This site on a copper chaperone from Cytophagales presents an antibody with mixed chemistry. Its strands expose basic side chains next to hydrophobic and small polar ones, while the N-terminus and a glycine-rich tail offer free backbone groups. A binder has to cover the greasy parts and make up for the water it strips from everything else.

Target sequence: MKIIKFKTNIESEEALTKVASYLDKEESISRWHVDTESKDKLLSVSGTDLDPHRIENVVQQAGYKAEIIRVVGIGGKDL

Starting antibody Fv: VH: QITLKESGPTLVKPTQTLTLTCTFSGFSLNNDGVLLSWIRQPPGKALEWLALIEGDNFLVNNPSLKSRLTVTKDTSKNQVVLTMTNMDPVDTATYYCARSLISLGFDYWGQGTLVTVSS VL: DIQMTQSPSSLSTSVGDRVTITCRASQGIGSELAWYQQKPGKAPKLLIYEASKLHSGVASRFSGSGSGTDFTFTISSLQPEDVATYFCQQSRSEPLTFGQGTKLEIK

Predicted structure:
């Protein structure tokens, strides 16, 4: 299981609604959350075989930006 | 010097809500890559992972239990709280809190607390 | 869910003997496997992580190997203090799952 953190510009309920319509379709994602109150508008994603570049592209298709910060969990692996 | 300890009731009745507290010291959940999990072990049976939480309140839970579980933290008290609704005799187990770093190996465990669910 | 199946379920052998325990995953998990030791009434103790990496402070007689679906845990020379139940655990996929355990005893 990976947990991946992204810095984003997802800062409103409207942005969340748009991003949700794309992220909820991703089969590799088990759970995601955006902390819109945080400085970085932190997107957290958990799942199996997550591709950070695919998640970045999906967020961009929704009209927003995501930049990977770190990977947590699997195999002691860092970015 | 890293320690974890589970506290809460040892006997609950069916349908009641269980609340357990994990109190820890020697590390912070706010450190990058630190995870805290709840894990249970029914008597004589395999361990079952329940949930994990990060310092930023990101929660991942066992899908089979997600409607019954809430995990919250109090960073000021170094505490993580498990709430589990609608307890049943099959939920009788020793409940552990455990820490992991980036590898999801659970390197520090509490001593565990036995919770018995019976009428 | 990924099921973890251990073999044997119990084992009785002599001090100084080589002990081998296997763990099979129902799906490929790469090297995302840990081994634990648990003594009666105690919490598990982490021995091996990432299939083969020895946790800090763990004796060098313990080792792990494997990848994919088939994993092996070895005690090179059994000591009296190694009497315990041993579990594997996968971290590849939610939910995290544990093997049923192998009870190790001394003859």
């Amino acid at each position: 299981m990976k947990i991946i953190k992204f810095k984003t510009n997802i800062e409103s309920e409207e942005a969340l609604t748009k991003v949700a319509s794309y992220l909820d379709k991703e089969e590799s994602i088990s759970r995601w959350h955006v902390d819109t109150e945080s400085k970085d508008k932190l997107l957290s994603v958990s799942g199996t075989d997550l591709d950070p570049h695919r998640i970045e592209n999906v967020v961009q298709q929704a009209g927003y930006k995501a930049e990977i910060i770190r990977v947590v969990g699997i195999g002691g692996k860092d970015l | 010097q890293i320690t974890l300890k589970e506290s809460g009731p040892t006997l609950v009745k069916p349908t009641q809500t269980l609340t357990l507290t994990c109190t820890f010291s020697g590390f912070s959940l706010n450190n990058d890559g630190v995870l805290l999990s709840w894990i249970r072990q029914p008597p004589g049976k395999a361990l079952e992972w329940l949930a994990l939480i990060e310092g930023d309140n990101f929660l991942v839970n066992n899908p089979s239990l997600k409607s019954r579980l809430t995990v919250t933290k109090d960073t000021s008290k170094n505490q993580v709280v498990l709430t589990m609704t609608n307890m049943d005799p099959v939920d009788t187990a020793t409940y552990y809190c455990a820490r992991s770093l980036i590898s999801l190996g659970f390197d520090y465990w509490g001593q565990g607390t036995l919770v018995t669910v019976s009428s | 869910d990924i099921q973890m199946t251990q073999s044997p379920s119990s084992l009785s052998t002599s001090v100084g003997d080589r002990v081998t325990i296997t763990c099979r995953a129902s799906q490929g998990i790469g090297s995302e496997l840990a081994w634990y030791q648990q003594k009666p009434g105690k919490a598990p103790k982490l021995l091996i992580y990432e299939a083969s990496k020895l946790h800090s402070g763990v004796a060098s007689r313990f080792s792990g190997s494997g990848s994919g679906t088939d994993f092996t845990f070895t005690i090179s020379s059994l000591q009296p203090e190694d009497v315990a139940t041993y579990f594997c655990q996968q971290s590849r996929s939610e939910p995290l799952t544990f093997g049923q355990g192998t009870k190790l005893e001394i003859k």

Numbering is sequential along each chain. Binder residues are marked VH or VL, and unmarked residues belong to the target. All structures and outcomes here are a model's predictions, plausible but untested by experiment.

The first step is VL S93L, in CDR-L3, and the model finds it less likely to bind than the start. VL Ser93 hydrogen-bonds to Thr48, which a leucine side chain cannot do. That may be the cost, but the variant has no reliable pose to inspect.

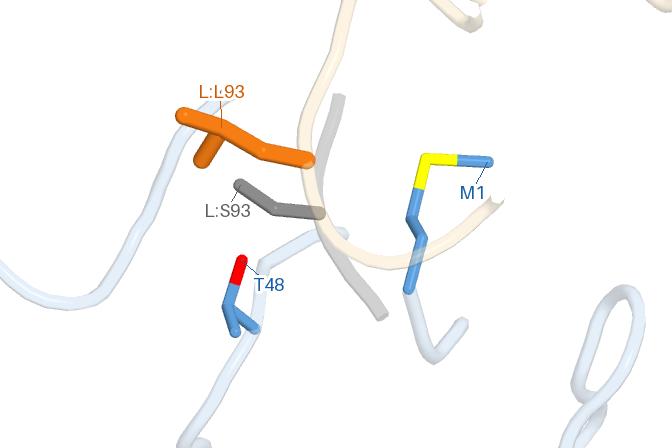
VL S93L is shown near Met1 and Thr48, with the old side chain gray, the new one orange and target residues blue. Throughout, dashed lines are the polar contacts of just the one model drawn; the text goes by what most predictions agree on, which may be fewer bonds.

Next door, VL E94M also lowers the predicted chance of binding. VL Glu94 rests against Met1 and hydrogen-bonds to Ser46. The model cannot place the methionine variant with confidence, so the loss of a polar partner for Ser46 is only a possible explanation.

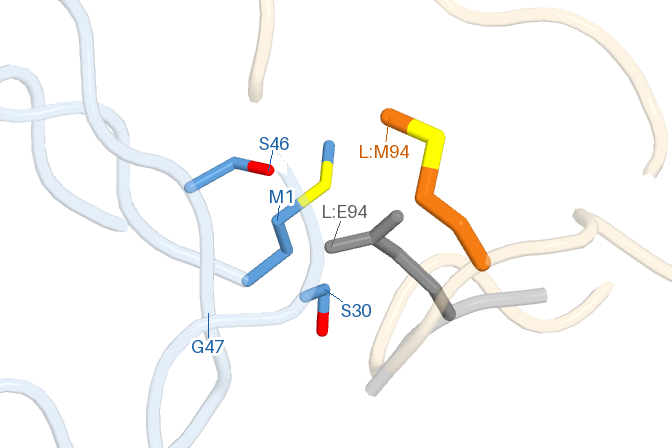
VL E94M is shown with Met1, Ser30, Ser46 and Gly47.

With VH E54D, in CDR-H2, the design is more likely to bind by the model and becomes the running best. VH Glu54 touches Ile3 and forms salt bridges with Lys5 and Arg70. The shorter aspartate keeps only Lys5, but VH Asp56 takes up Arg70 and VH Leu35 meets Ile3. Shortening the acid may let the loop share out the basic residues more comfortably.

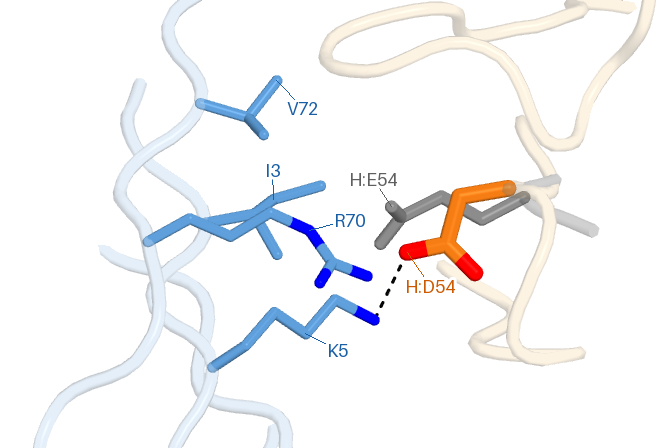
VH E54D is shown among Ile3, Lys5, Arg70 and Val72.

VL R92H leaves the modelled likelihood of binding about level and is not kept. Histidine retains the backbone hydrogen bonds to Met1 and Thr48 and the packing against Thr48, losing the salt bridge to Asp49. This suggests that the charge pair adds little.

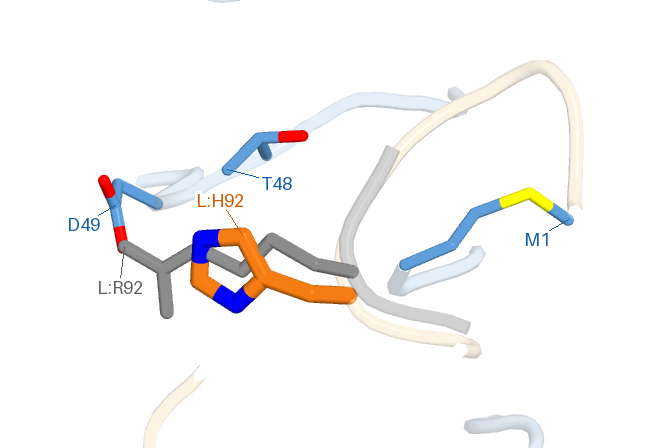
VL R92H is shown beside Met1, Thr48 and Asp49.

After VH F58E, the model rates binding about as likely as for the running best, which stands. VH Phe58 lies across Ile3, Arg31 to His33 and Ser44 to Val45 and Ser46. Glutamate covers only His33 and Ser44, but adds a salt bridge to Arg31 and a hydrogen bond to His33. Elsewhere, VH gains contacts with Gly73 and Ile74 while CDR-L3 loses hydrogen bonds. The new interactions appear to offset the lost ones.

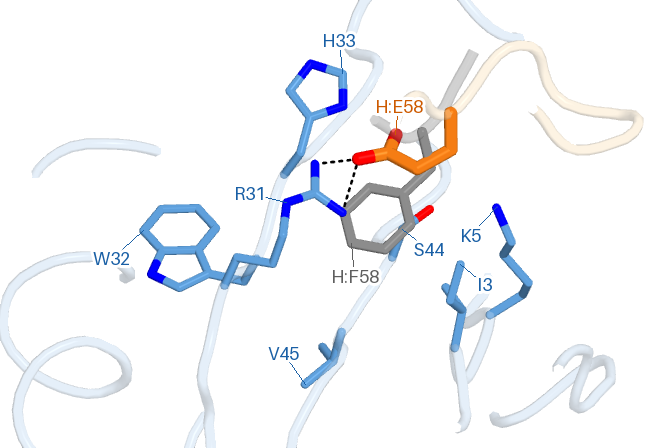
VH F58E is shown over Ile3, Arg31, Trp32, His33 and Ser44.

The next step, VH G55M, makes binding more likely in the model and is carried forward. The glycine has no stable contact, the methionine only grazes Arg70, and VH Leu35 loses its packing against Ile3. These contacts do not explain the gain.

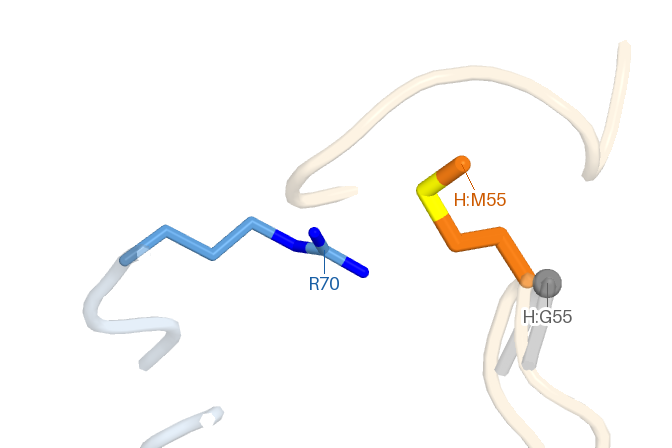
VH G55M is shown next to Arg70.

In CDR-H3, VH I102G makes no real difference to the predicted chance of binding and is set aside. The isoleucine's packing against Val72 and Gly73 gives way to a backbone hydrogen bond with Gly75. VH Ser100 and VH Phe106 reach Ile74, while VH Asp32 loses its bridge to Arg70. The target's tail can apparently be held in more than one way.

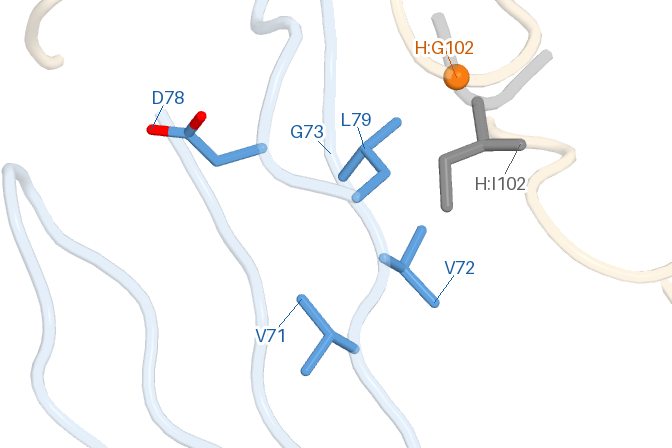
VH I102G is shown with Val71, Val72, Gly73 and Asp78.

VH L59V, V60I and L104A come together, giving a design that the model considers more likely to bind. VH Val59 keeps the backbone hydrogen bond to Arg31. Where VH Val60 leans on Met1, the larger isoleucine lightly touches Met1, Ile3, Arg31 and Ser46. VH Ala104 lacks the leucine's backbone bond to Gly75. VH Asp32 gains a hydrogen bond to the Gly73 backbone, while VL Ser93 and VL Glu94 lose theirs to Thr48 and Gly47. No single edit can take the credit, and all three enter the running best.

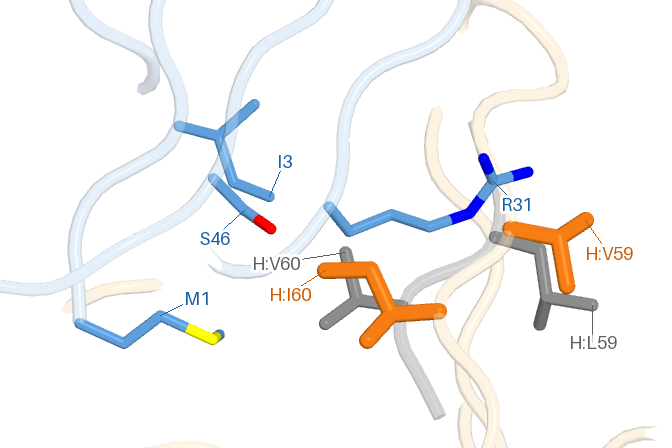
VH V60I and L59V are shown with Met1, Ile3, Arg31 and Ser46.

Combining VH L52F, VH F58I and VL R92P makes predicted binding far less likely, with no dependable pose. VH Leu52, which just brushes Met1, gains bulk, and the broad ring of VH Phe58 disappears. Proline could also distort the backbone through which VL Arg92 holds Met1 and Thr48. Any of these might be responsible.

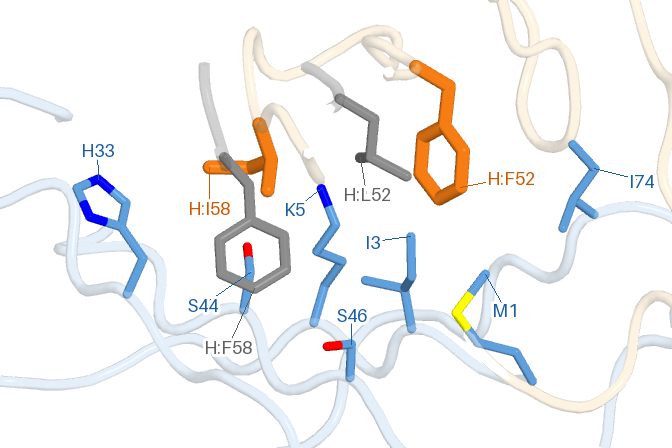
VH F58I and L52F are shown with Met1, Ile3, His33, Ser44 and Ile74.

VL E94L is less likely to bind than the running best, according to the model. Leucine still lies against Met1 but loses the glutamate's contact with Ser30 and hydrogen bond to Ser46. Both hydrophobic replacements here fare worse, which points to a need for the polar interaction.

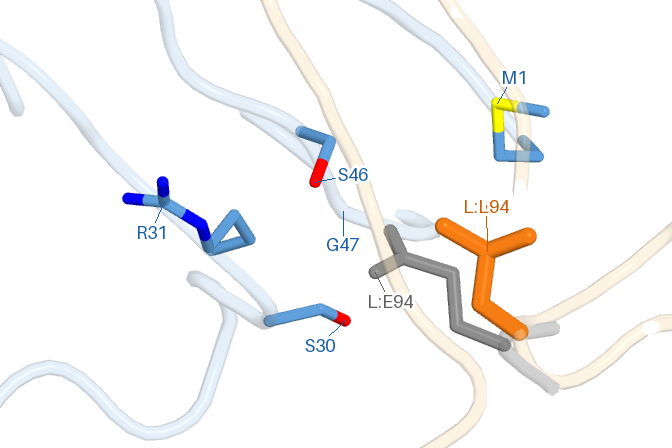
VL E94L is shown near Met1, Ser30, Arg31 and Ser46.

Reversing a CDR-L1 charge with VL E32R reduces the computed likelihood of binding. VL Glu32 accepts a hydrogen bond from the Met1 backbone, whereas arginine only skims Met1, Lys2 and Thr48, and the pose shifts. A positive side chain probably sits poorly beside the N-terminus and Lys2.

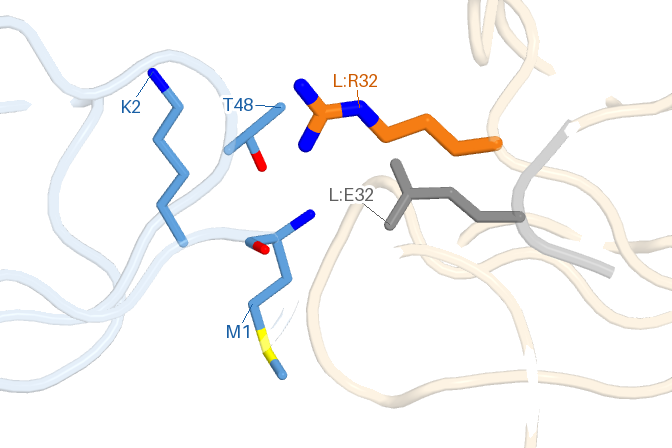
VL E32R is shown beside Met1, Lys2 and Thr48.

For VH L35V, VH I60L and VL S93R together, the model puts the chance of binding lower. VH Leu60 packs more firmly than isoleucine against Met1, Ile3, Arg31 and Ser46, and VL Arg93 presses closer than serine to Thr48. VH Val35 trades a faint contact with Ile3 for one with Val72. However, the pose moves, separating VH Asp32 from Gly73 and VH Ile102 from Ile3. Closer local packing may not repay such losses.

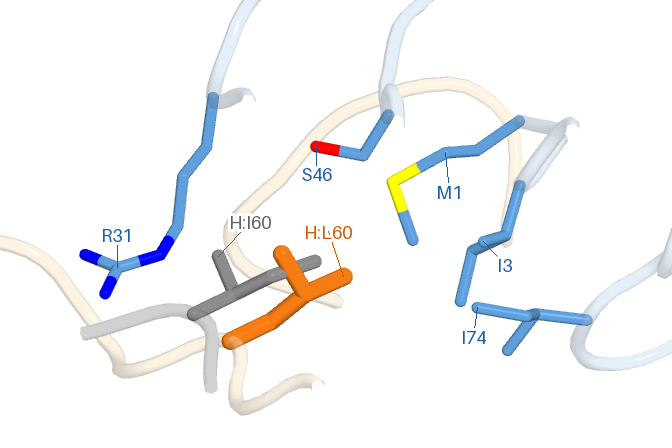
VH I60L is shown among Met1, Ile3, Arg31 and Ser46.

The step with VH D56N, F58I and I102Y is far less likely to bind by the model, which settles on no trustworthy pose. It removes the charge that pairs VH Asp56 with Lys5 and Arg70, takes the VH Phe58 ring off the strands, and enlarges VH Ile102 beside Ile3 and Val72. Their effects cannot be separated.

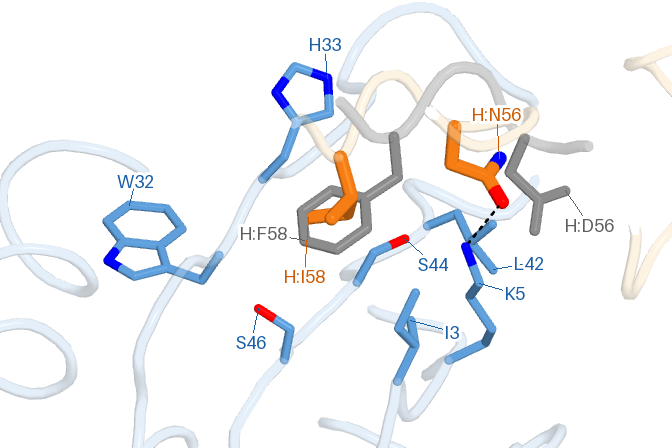
VH F58I and D56N are shown with Ile3, Lys5, His33, Leu42 and Ser44.

Lengthening a CDR-H1 acid with VH D32E lowers the modelled odds of binding. VH Asp32 bridges to Arg70, sits against Val72 and hydrogen-bonds to the Gly73 backbone. Glutamate merely rests on Arg70 in a shifted pose. Since the charge is unchanged, reach seems to be what matters.

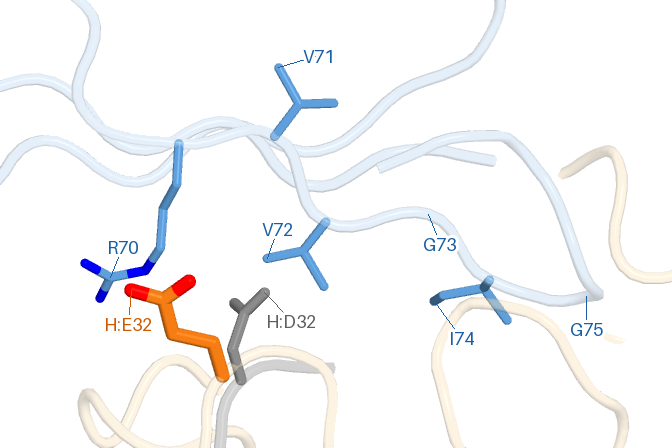
VH D32E is shown alongside Arg70, Val72 and Gly73.

With VH I60Y, binding becomes far less likely in the model. Tyrosine lies against Arg31 alone, giving up the isoleucine's light contacts with Met1, Ile3 and Ser46. VH Asp32 also loses Gly73, and VL Glu94 loses Ser30. The ring is probably too bulky for this space.

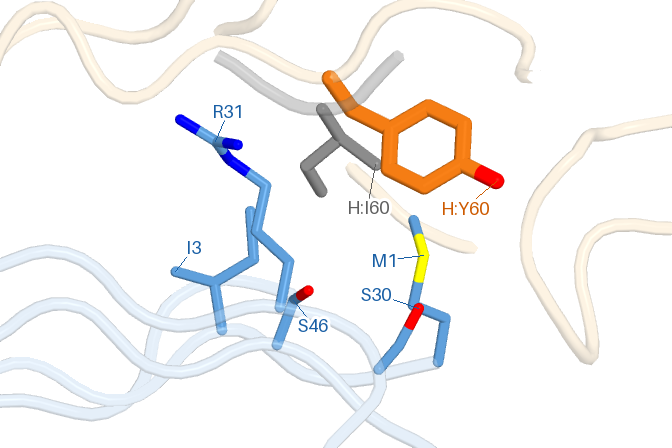
VH I60Y is shown with Met1, Ile3, Ser30, Arg31 and Ser46.

VH D54L, VH F58Y and VL S91D jointly cut the predicted chance of binding sharply, leaving no reliable pose. Leucine cannot reproduce the salt bridge from VH Asp54 to Lys5. The other edits add a hydroxyl to the VH Phe58 ring and a charge where VL Ser91 makes a backbone bond with Met1. Their individual shares are unknown.

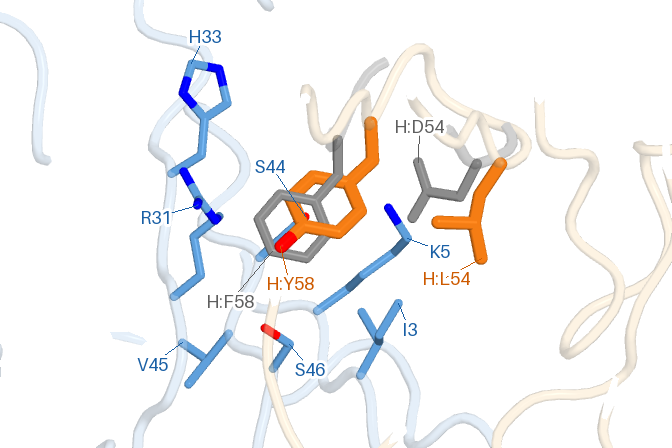
VH F58Y and D54L are shown with Ile3, Lys5, Arg31, His33 and Ser44.

On its own, VH D54N is far less likely to bind, the model predicts. Asparagine is about the size of aspartate but forms no salt bridge to Lys5 and only grazes Ile3. The pose shifts, VH Asp32 pairs with Lys5, and VH Asp56 loses Arg70. The negative charge appears to keep this whole network in register.

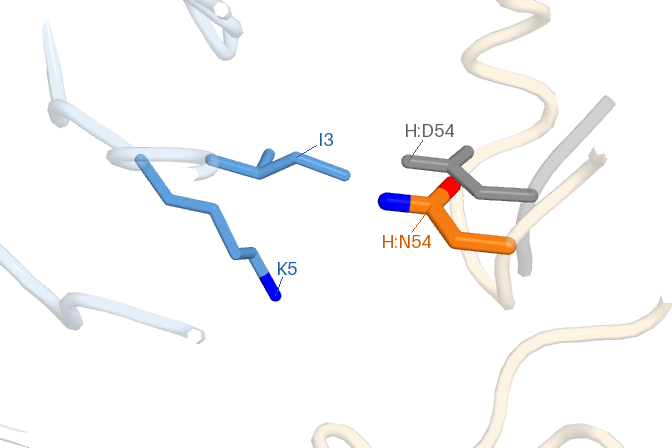
VH D54N is shown near Ile3 and Lys5.

The best design overall comes from the eighth step and carries VH E54D, G55M, L59V, V60I and L104A, with VL unchanged. By the model it is far more likely to bind than the start, and its interface is predicted with confidence.

Final design: VH: QITLKESGPTLVKPTQTLTLTCTFSGFSLNNDGVLLSWIRQPPGKALEWLALIDMDNFVINNPSLKSRLTVTKDTSKNQVVLTMTNMDPVDTATYYCARSLISAGFDYWGQGTLVTVSS VL: DIQMTQSPSSLSTSVGDRVTITCRASQGIGSELAWYQQKPGKAPKLLIYEASKLHSGVASRFSGSGSGTDFTFTISSLQPEDVATYFCQQSRSEPLTFGQGTKLEIK

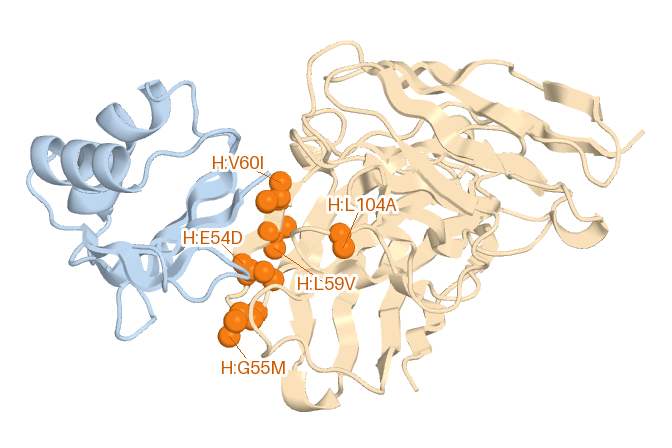
The final complex is shown with the target pale blue, the binder pale orange and the side chains that differ from the start as orange spheres.

The predictions favor short acids facing Lys5 and Arg70. Aspartate beats glutamate at VH 32 and VH 54, and VH Asp56 completes the cluster, although it is never edited alone. At the target's N-terminus they favor VL Glu32, backbone hydrogen bonds from VL 91 and 92, and VL Glu94 reaching Ser46, with a small polar residue at VL 93.

VH Phe58 covers the strands, though glutamate does about as well. VH 60 suits a modest aliphatic side chain such as isoleucine, and methionine is favored over glycine at VH 55 for unclear reasons. There is room for histidine at VL 92 and glycine at VH 102. The predictions argue against neutralizing VH 54, lengthening VH 32, or placing a bulky aromatic at VH 60, a positive charge at VL 32 or hydrophobic side chains at VL 93 and 94.